# Side-chain replacements in a minibinder against an HTH cro/C1-type protein

The target is an HTH cro/C1-type domain-containing protein from Candidatus Peregrinibacteria.

Target sequence: MGILVKKVAKNLKELRKQRGITQEEAADLCEMEYKQYQRYESNTLKDMRLSSIEKLAKGFGIEPSDLFAA

Starting minibinder: DLEEIYRLVEEALRSNDDDDEELADAARDILREIRGIDGGDDEDDRADRLERLAIMLWPLLDILKRRGSRRARRLYRRLRRAARWIIRRVRRRQ

Here is the predicted structure of the unmutated complex.
């Protein structure tokens, strides 16, 4: 899970920067609590939740597997 | 349906002719997780393992999607369908 957490955090940061939005705006885009979104974009997450990954993918308009791209 | 996922993941590992370590690691982790599901008798632990399994399938799906062979595309489609099934089962318990 640690390697996967790092991949998701990196890809989220890139997606957010490509859109030119803040973490708060990205959380709103994904219909997530701001604090919850921050955990996914940082290396402080212990476990991923399926529902959160699906919200992130839906908010950014990508497939869930794209969050795991290298 | 876990048996189908197991067979598809084994095929991906077996047909890893290019010695792709990322594919092999992802596949082996999935096979280990499925074996843990079959070995457990706690319903809450089984539900947690199913959720981890669903998440772990996405890295393998990304690898298969990026390869270009006909076999990789077929494995991608079938695993993607099986992943949706697991996702639905996990969601019903949440």
């Amino acid at each position: 899970m640690g390697i996967l957490v790092k991949k998701v955090a990196k890809n989220l940061k890139e997606l957010r920067k490509q859109r030119g939005i803040t973490q708060e705006e990205a959380a709103d885009l994904c219909e997530m609590e701001y604090k919850q979104y921050q955990r996914y974009e940082s290396n402080t997450l212990k476990d991923m939740r399926l529902s959160s990954i699906e919200k992130l993918a839906k908010g950014f308009g990508i497939e869930p597997s794209d969050l795991f791209a290298a | 349906d876990l048996e189908e996922i197991y067979r598809l993941v084994e095929e991906a590992l077996r047909s890893n002719d290019d010695d792709d370590e990322e594919l092999a690691d992802a596949a082996r982790d999935i096979l280990r997780e499925i074996r843990g599901i079959d070995g457990g008798d706690d319903e809450d632990d089984r539900a947690d393992r199913l959720e981890r399994l669903a998440i772990m399938l996405w890295p393998l799906l990304d690898i298969l999607k990026r390869r270009g062979s006909r076999r990789a595309r077929r494995l991608y489609r079938r695993l993607r369908r099986a992943a949706r099934w697991i996702i639905r089962r996990v969601r019903r318990r949440q």

Every structure and binding outcome here comes from prediction, and none has been measured.

Mutant 1. D62A, in binder helix 3, is predicted to improve binding over the starting design. Asp62 rests against target Ser65 and Ala69, close to the like charge of target Asp66. Alanine instead meets target Phe68, and binder Arg80 and Arg84 gain salt bridges to target Glu63, although some packing elsewhere is lost. Relief of charge repulsion is a likely reason for the gain. This mutant becomes the current lead.

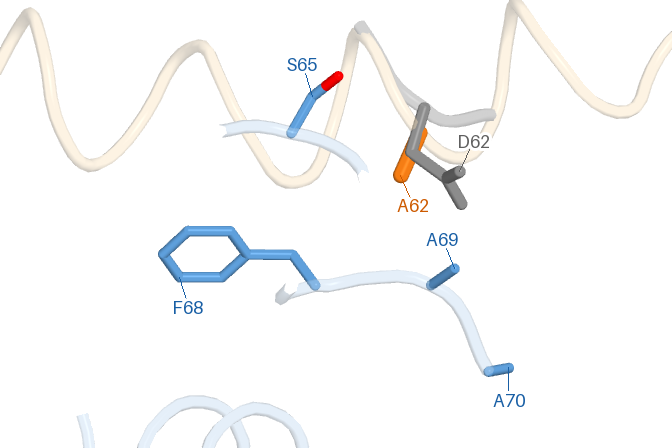
D62A, with the old side chain in gray, the new one in orange, and target Ser65, Phe68, Ala69 and Ala70 in blue. Dashes in these pictures mark polar contacts in a single prediction; the text goes by what most predictions agree on, which may be fewer bonds.

Mutant 2. E51P in helix 3, together with R80F in helix 4, is expected to hurt badly. In the current lead, Glu51 pairs with target Arg49 and hydrogen-bonds to the backbone of target Leu50, while Arg80 pairs with target Glu63. The mutant cannot be placed reliably on the target. Both charges disappear and proline may distort the helix, but these effects cannot be separated.

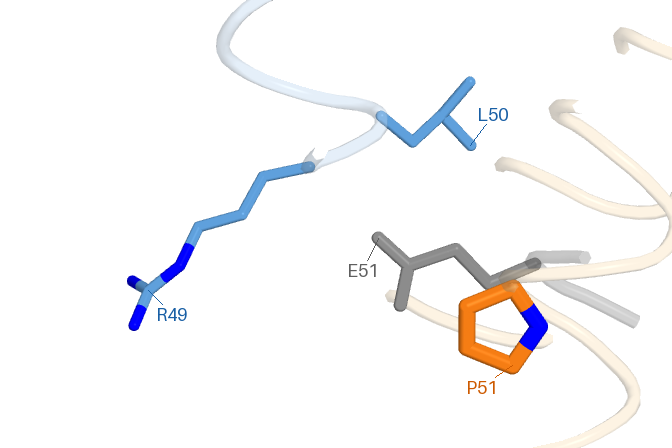
E51P beside target Arg49 and Leu50.

Mutant 3. The helix 3 pair I55V and K65D greatly underperforms the current lead in silico. Ile55 normally lies against target Met48, and Lys65 forms a salt bridge with target Asp66. Valine has less reach and aspartate could repel Asp66, though without a dependable model of the complex both explanations are tentative.

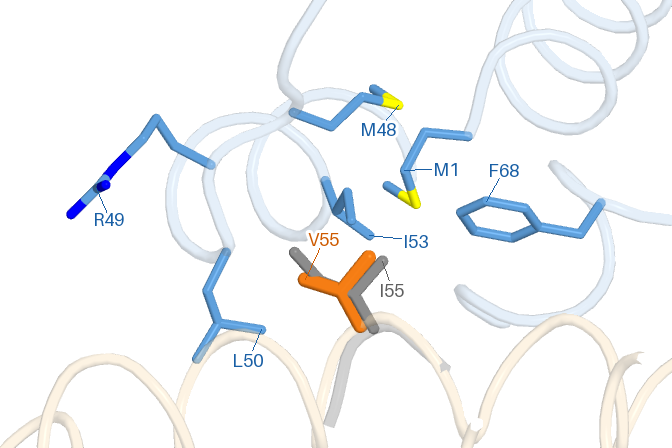
I55V among target Met1, Met48, Arg49, Leu50, Ile53 and Phe68.

Mutant 4. K65H is inferior by the score. The salt bridge to target Asp66 disappears, and histidine finds no lasting contact. Shorter and mostly uncharged, it is probably a poor substitute for lysine opposite an acidic residue.

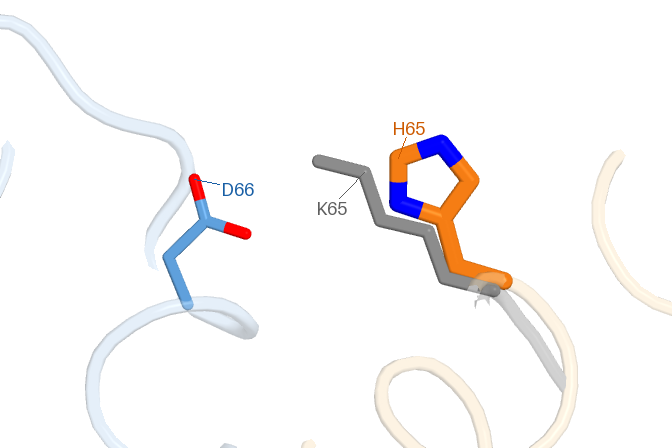
K65H near target Asp66.

Mutant 5. A62L is predicted to impair binding. Leucine contacts target Ala69 in place of Phe68. Some packing returns elsewhere, but the binder loses its salt bridges to target Glu63 and Asp66. Since alanine beats both aspartate and leucine, small size seems to matter here, perhaps by letting the nearby charges meet.

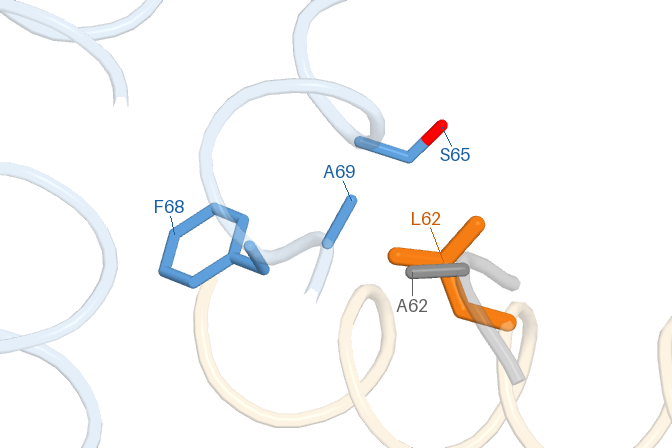
A62L with target Ser65, Phe68 and Ala69.

Mutant 6. R66F, in helix 3, leaves predicted binding about the same. Arg66 only grazes target Ala70, and phenylalanine makes no consistent contact, so this edge position appears to contribute little. The replacement is not kept.

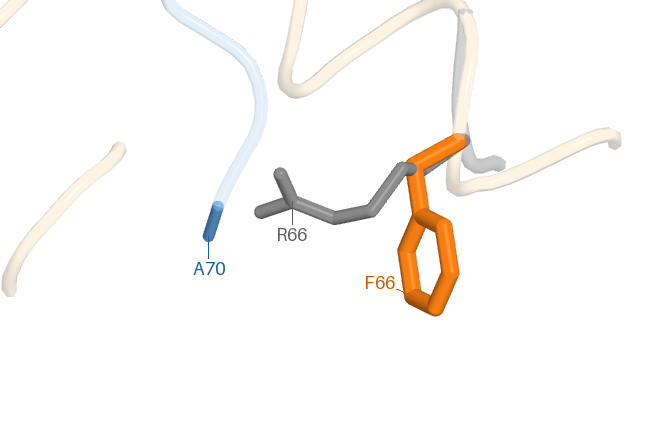
R66F near target Ala70.

Mutant 7. Combining E51R with I87Y is expected to hurt severely. Binder residue 51 gives up its hold on target Arg49 and Leu50 and pairs with target Asp47 instead, while the salt bridges to target Glu63 vanish. In helix 4, Tyr87 lies against target Leu50 as isoleucine does. The charge reversal looks the likelier cause, but neither replacement is tested alone.

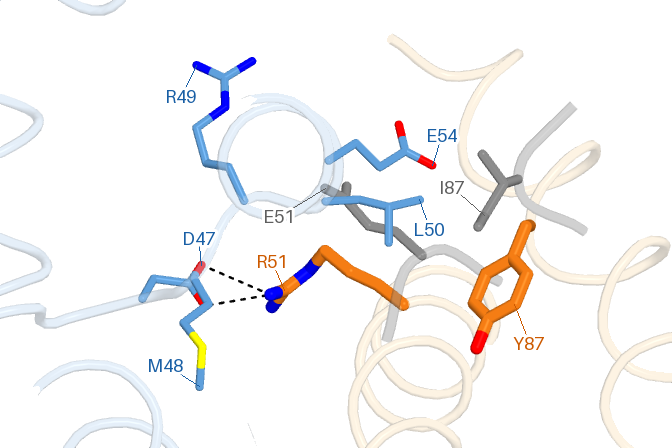
E51R and I87Y with target Asp47, Met48, Arg49, Leu50 and Glu54.

Mutant 8. A54N plus Q94V is far inferior by the score. In the current lead, Ala54 in helix 3 brushes target Leu50, and the terminal Gln94 just reaches target Arg49. No trustworthy binding arrangement emerges for the mutant. Such light contacts do not explain the loss, although a larger, polar asparagine may fit poorly beside the leucine.

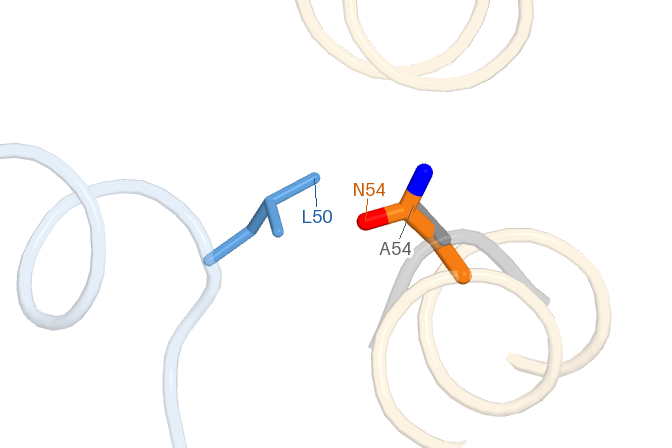
A54N next to target Leu50.

Mutant 9. R80K outperforms the current lead in silico. Lysine keeps the salt bridge from helix 4 to target Glu63, while binder Arg84 loses its own bridge to that residue. The contacts offer no clear reason for the gain. R80K joins D62A in the current lead.

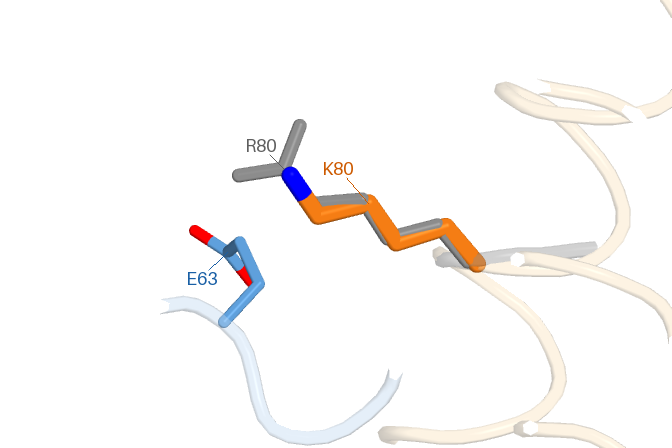
R80K beside target Glu63.

Mutant 10. With D29A, predicted binding is essentially unchanged. Neither aspartate nor alanine at this helix 2 position holds a contact with the target, which fits the neutral result. The current lead retains Asp29.

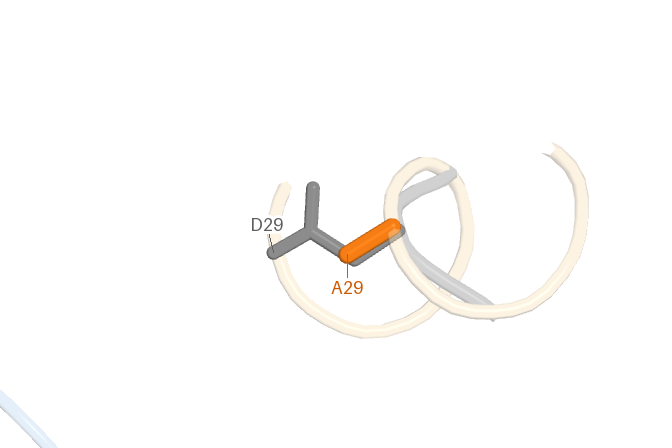
D29A, with no target residue close enough to be drawn.

Mutant 11. E51D is predicted to impair binding sharply. Aspartate keeps the negative charge but loses the salt bridge to target Arg49, along with the backbone hydrogen bond and packing at target Leu50. Binder Trp58 also parts from target Ile53. Aspartate is just one methylene shorter, so this site appears to need glutamate's reach as well as its charge.

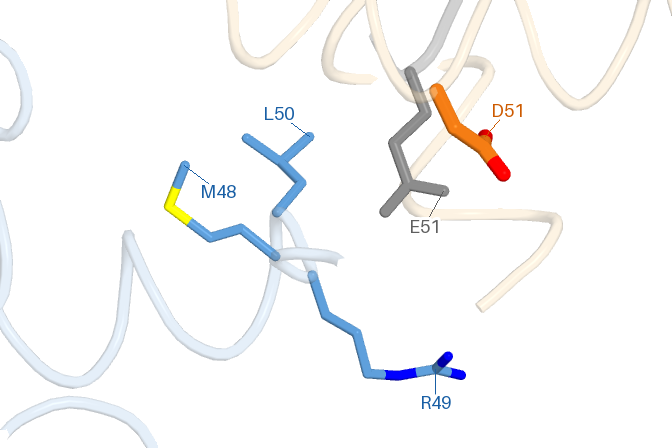
E51D with target Met48, Arg49 and Leu50.

Mutant 12. I55T underperforms by a wide margin in silico. Ile55 nestles against target Met48, Arg49 and Leu50, and with threonine the binder's placement becomes uncertain. A smaller side chain bearing a hydroxyl probably covers this largely nonpolar patch poorly. The earlier mutant containing I55V is consistent with a need for bulk here.

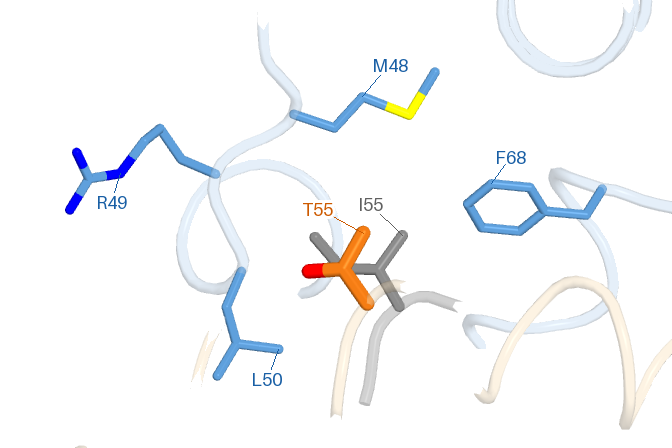
I55T among target Met48, Arg49, Leu50 and Phe68.

Mutant 13. R66K is about level with the current lead by the score and is not adopted. Arginine's faint touch on target Ala70 gives way to no persistent contact. As with phenylalanine, the position seems indifferent to the change.

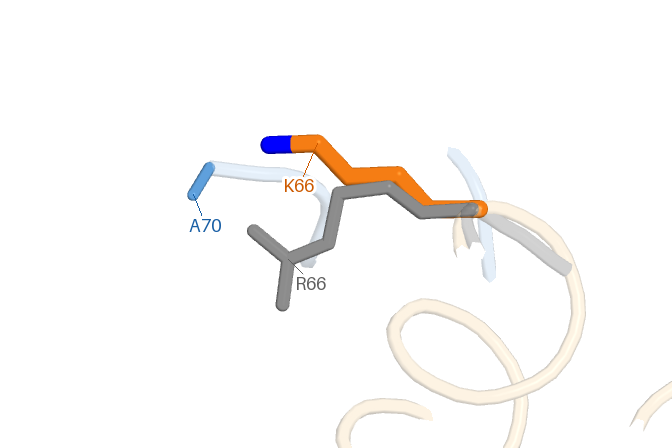
R66K near target Ala70.

Mutant 14. Y76K and R91I, both in helix 4, are together expected to hurt greatly. Tyr76 only skims target Ser65, and lysine loses that contact. Ile91 lies against target Leu50 and Glu54 but cannot reproduce arginine's salt bridge to Glu54. Binder Ala62 also shifts from target Phe68 to Ser65. The lost charge pair is a plausible cause, though Y76K may contribute.

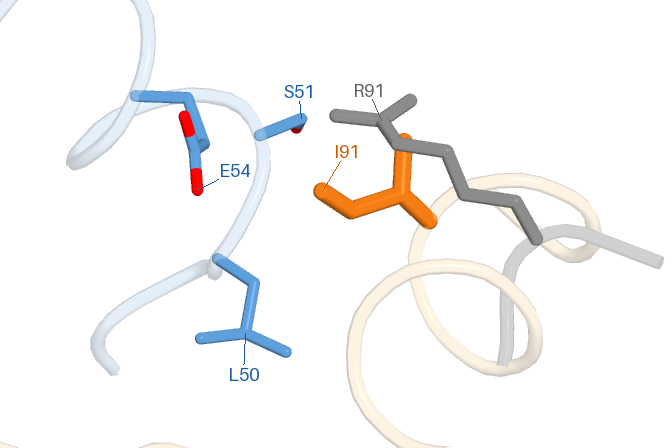
R91I with target Leu50, Ser51 and Glu54.

Mutant 15. For L61T, in helix 3, the prediction is severely impaired binding. Leu61 makes only glancing contact with target Ser65, yet the mutant yields no reliable complex. The interface contacts do not account for this. Leucine may support the binder's own fold, and threonine is generally less suited to a helix.

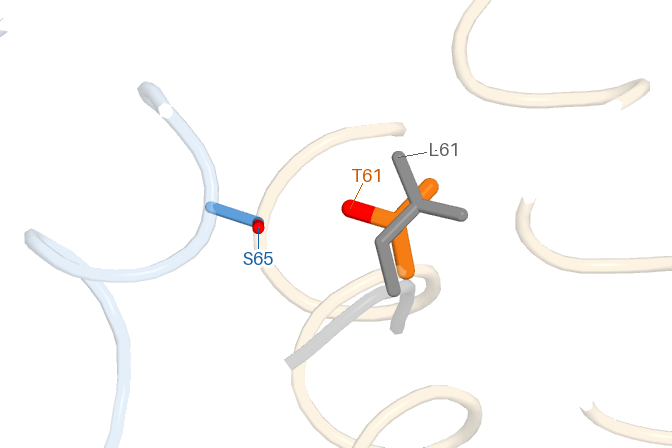
L61T near target Ser65.

Mutant 16. R52D with A54G, both in helix 3, is much inferior by the score. Arg52 leans on target Met1, a contact that aspartate loses, while Gly54 brushes target Leu50 much as alanine does. New packing by binder Trp58 and Ile87 does not compensate. The lost contact, the reversed charge or glycine's flexibility could each play a part.

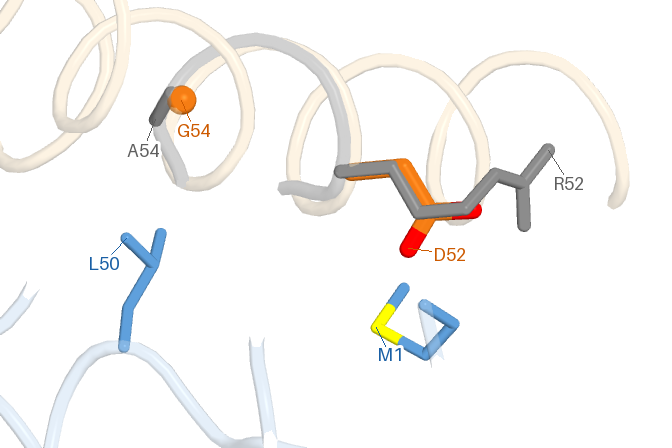
R52D and A54G with target Met1 and Leu50.

Mutant 17. E22K, in helix 2, underperforms in silico. Glu22 forms a salt bridge with target Lys7, whereas lysine merely grazes target Ala70. Binder Ala62 also loses target Phe68. Turning an attractive pair into like charges probably explains the decline.

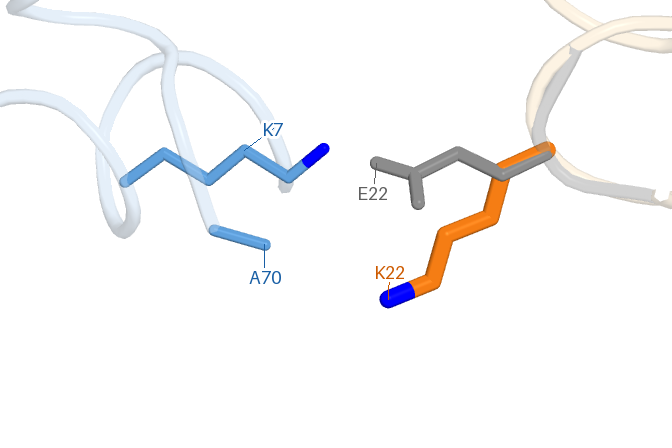
E22K with target Lys7 and Ala70.

Mutant 18. W58F and P59A, neighbors in helix 3, are together predicted to improve binding. Phe58 keeps tryptophan's contacts with target Ile53, Pro64, Ser65 and Phe68, and trades target Glu54 for Leu50. Ala59 meets target Leu4 and Phe68 just as proline does. Binder Glu51 adds packing against target Arg49, and binder Ala54 takes over from Ile55 against target Leu50. The smaller ring may fit this hydrophobic surface better, and alanine may make the helix more regular, but neither can be credited alone. Both are carried forward.

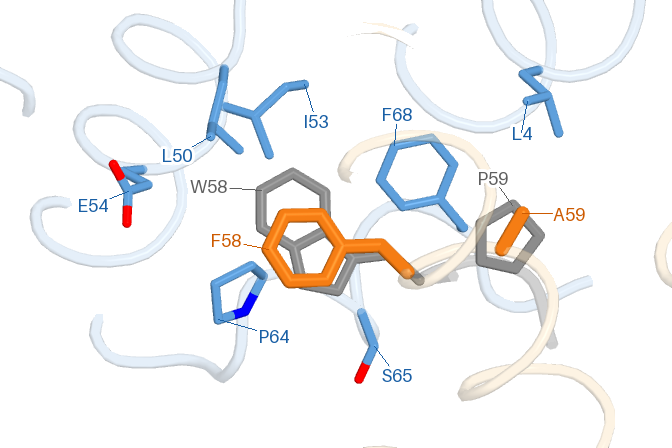
W58F and P59A with target Leu4, Leu50, Ile53, Glu54, Pro64, Ser65 and Phe68.

The best design overall carries W58F, P59A, D62A and R80K. It is far superior to the starting design by the score, and its interface is modelled with confidence.

Final sequence: DLEEIYRLVEEALRSNDDDDEELADAARDILREIRGIDGGDDEDDRADRLERLAIMLFALLAILKRRGSRRARRLYRRLKRAARWIIRRVRRRQ

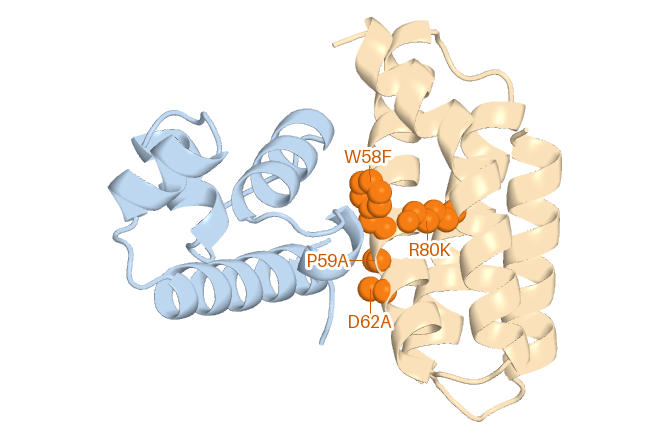
The whole final complex, with the target in pale blue, the binder in pale orange, and side chains that differ from the start as orange spheres.

Against this target, the predictions favor a nonpolar face on binder helix 3. Ile55 and Phe58 supply the bulk, between them covering target Met48, Leu50, Ile53, Pro64 and Phe68. Small alanines sit at binder positions 54, 59 and 62, while Ile87 and Val90 from helix 4 add cover over target Leu50.

Around that face, they favor complementary charges. Binder Glu51 and Glu22 pair with target Arg49 and Lys7, and binder Lys65, Lys80 and Arg91 pair with target Asp66, Glu63 and Glu54, respectively. Charge alone is not enough, since glutamate is preferred to aspartate at 51 and lysine to arginine at 80.

The predictions argue against weakening or reversing these binder charges, placing an acidic or bulky residue at 62, or putting threonine in place of Ile55 or Leu61. Binder positions 29 and 66 tolerate the replacements tried but show no predicted gain.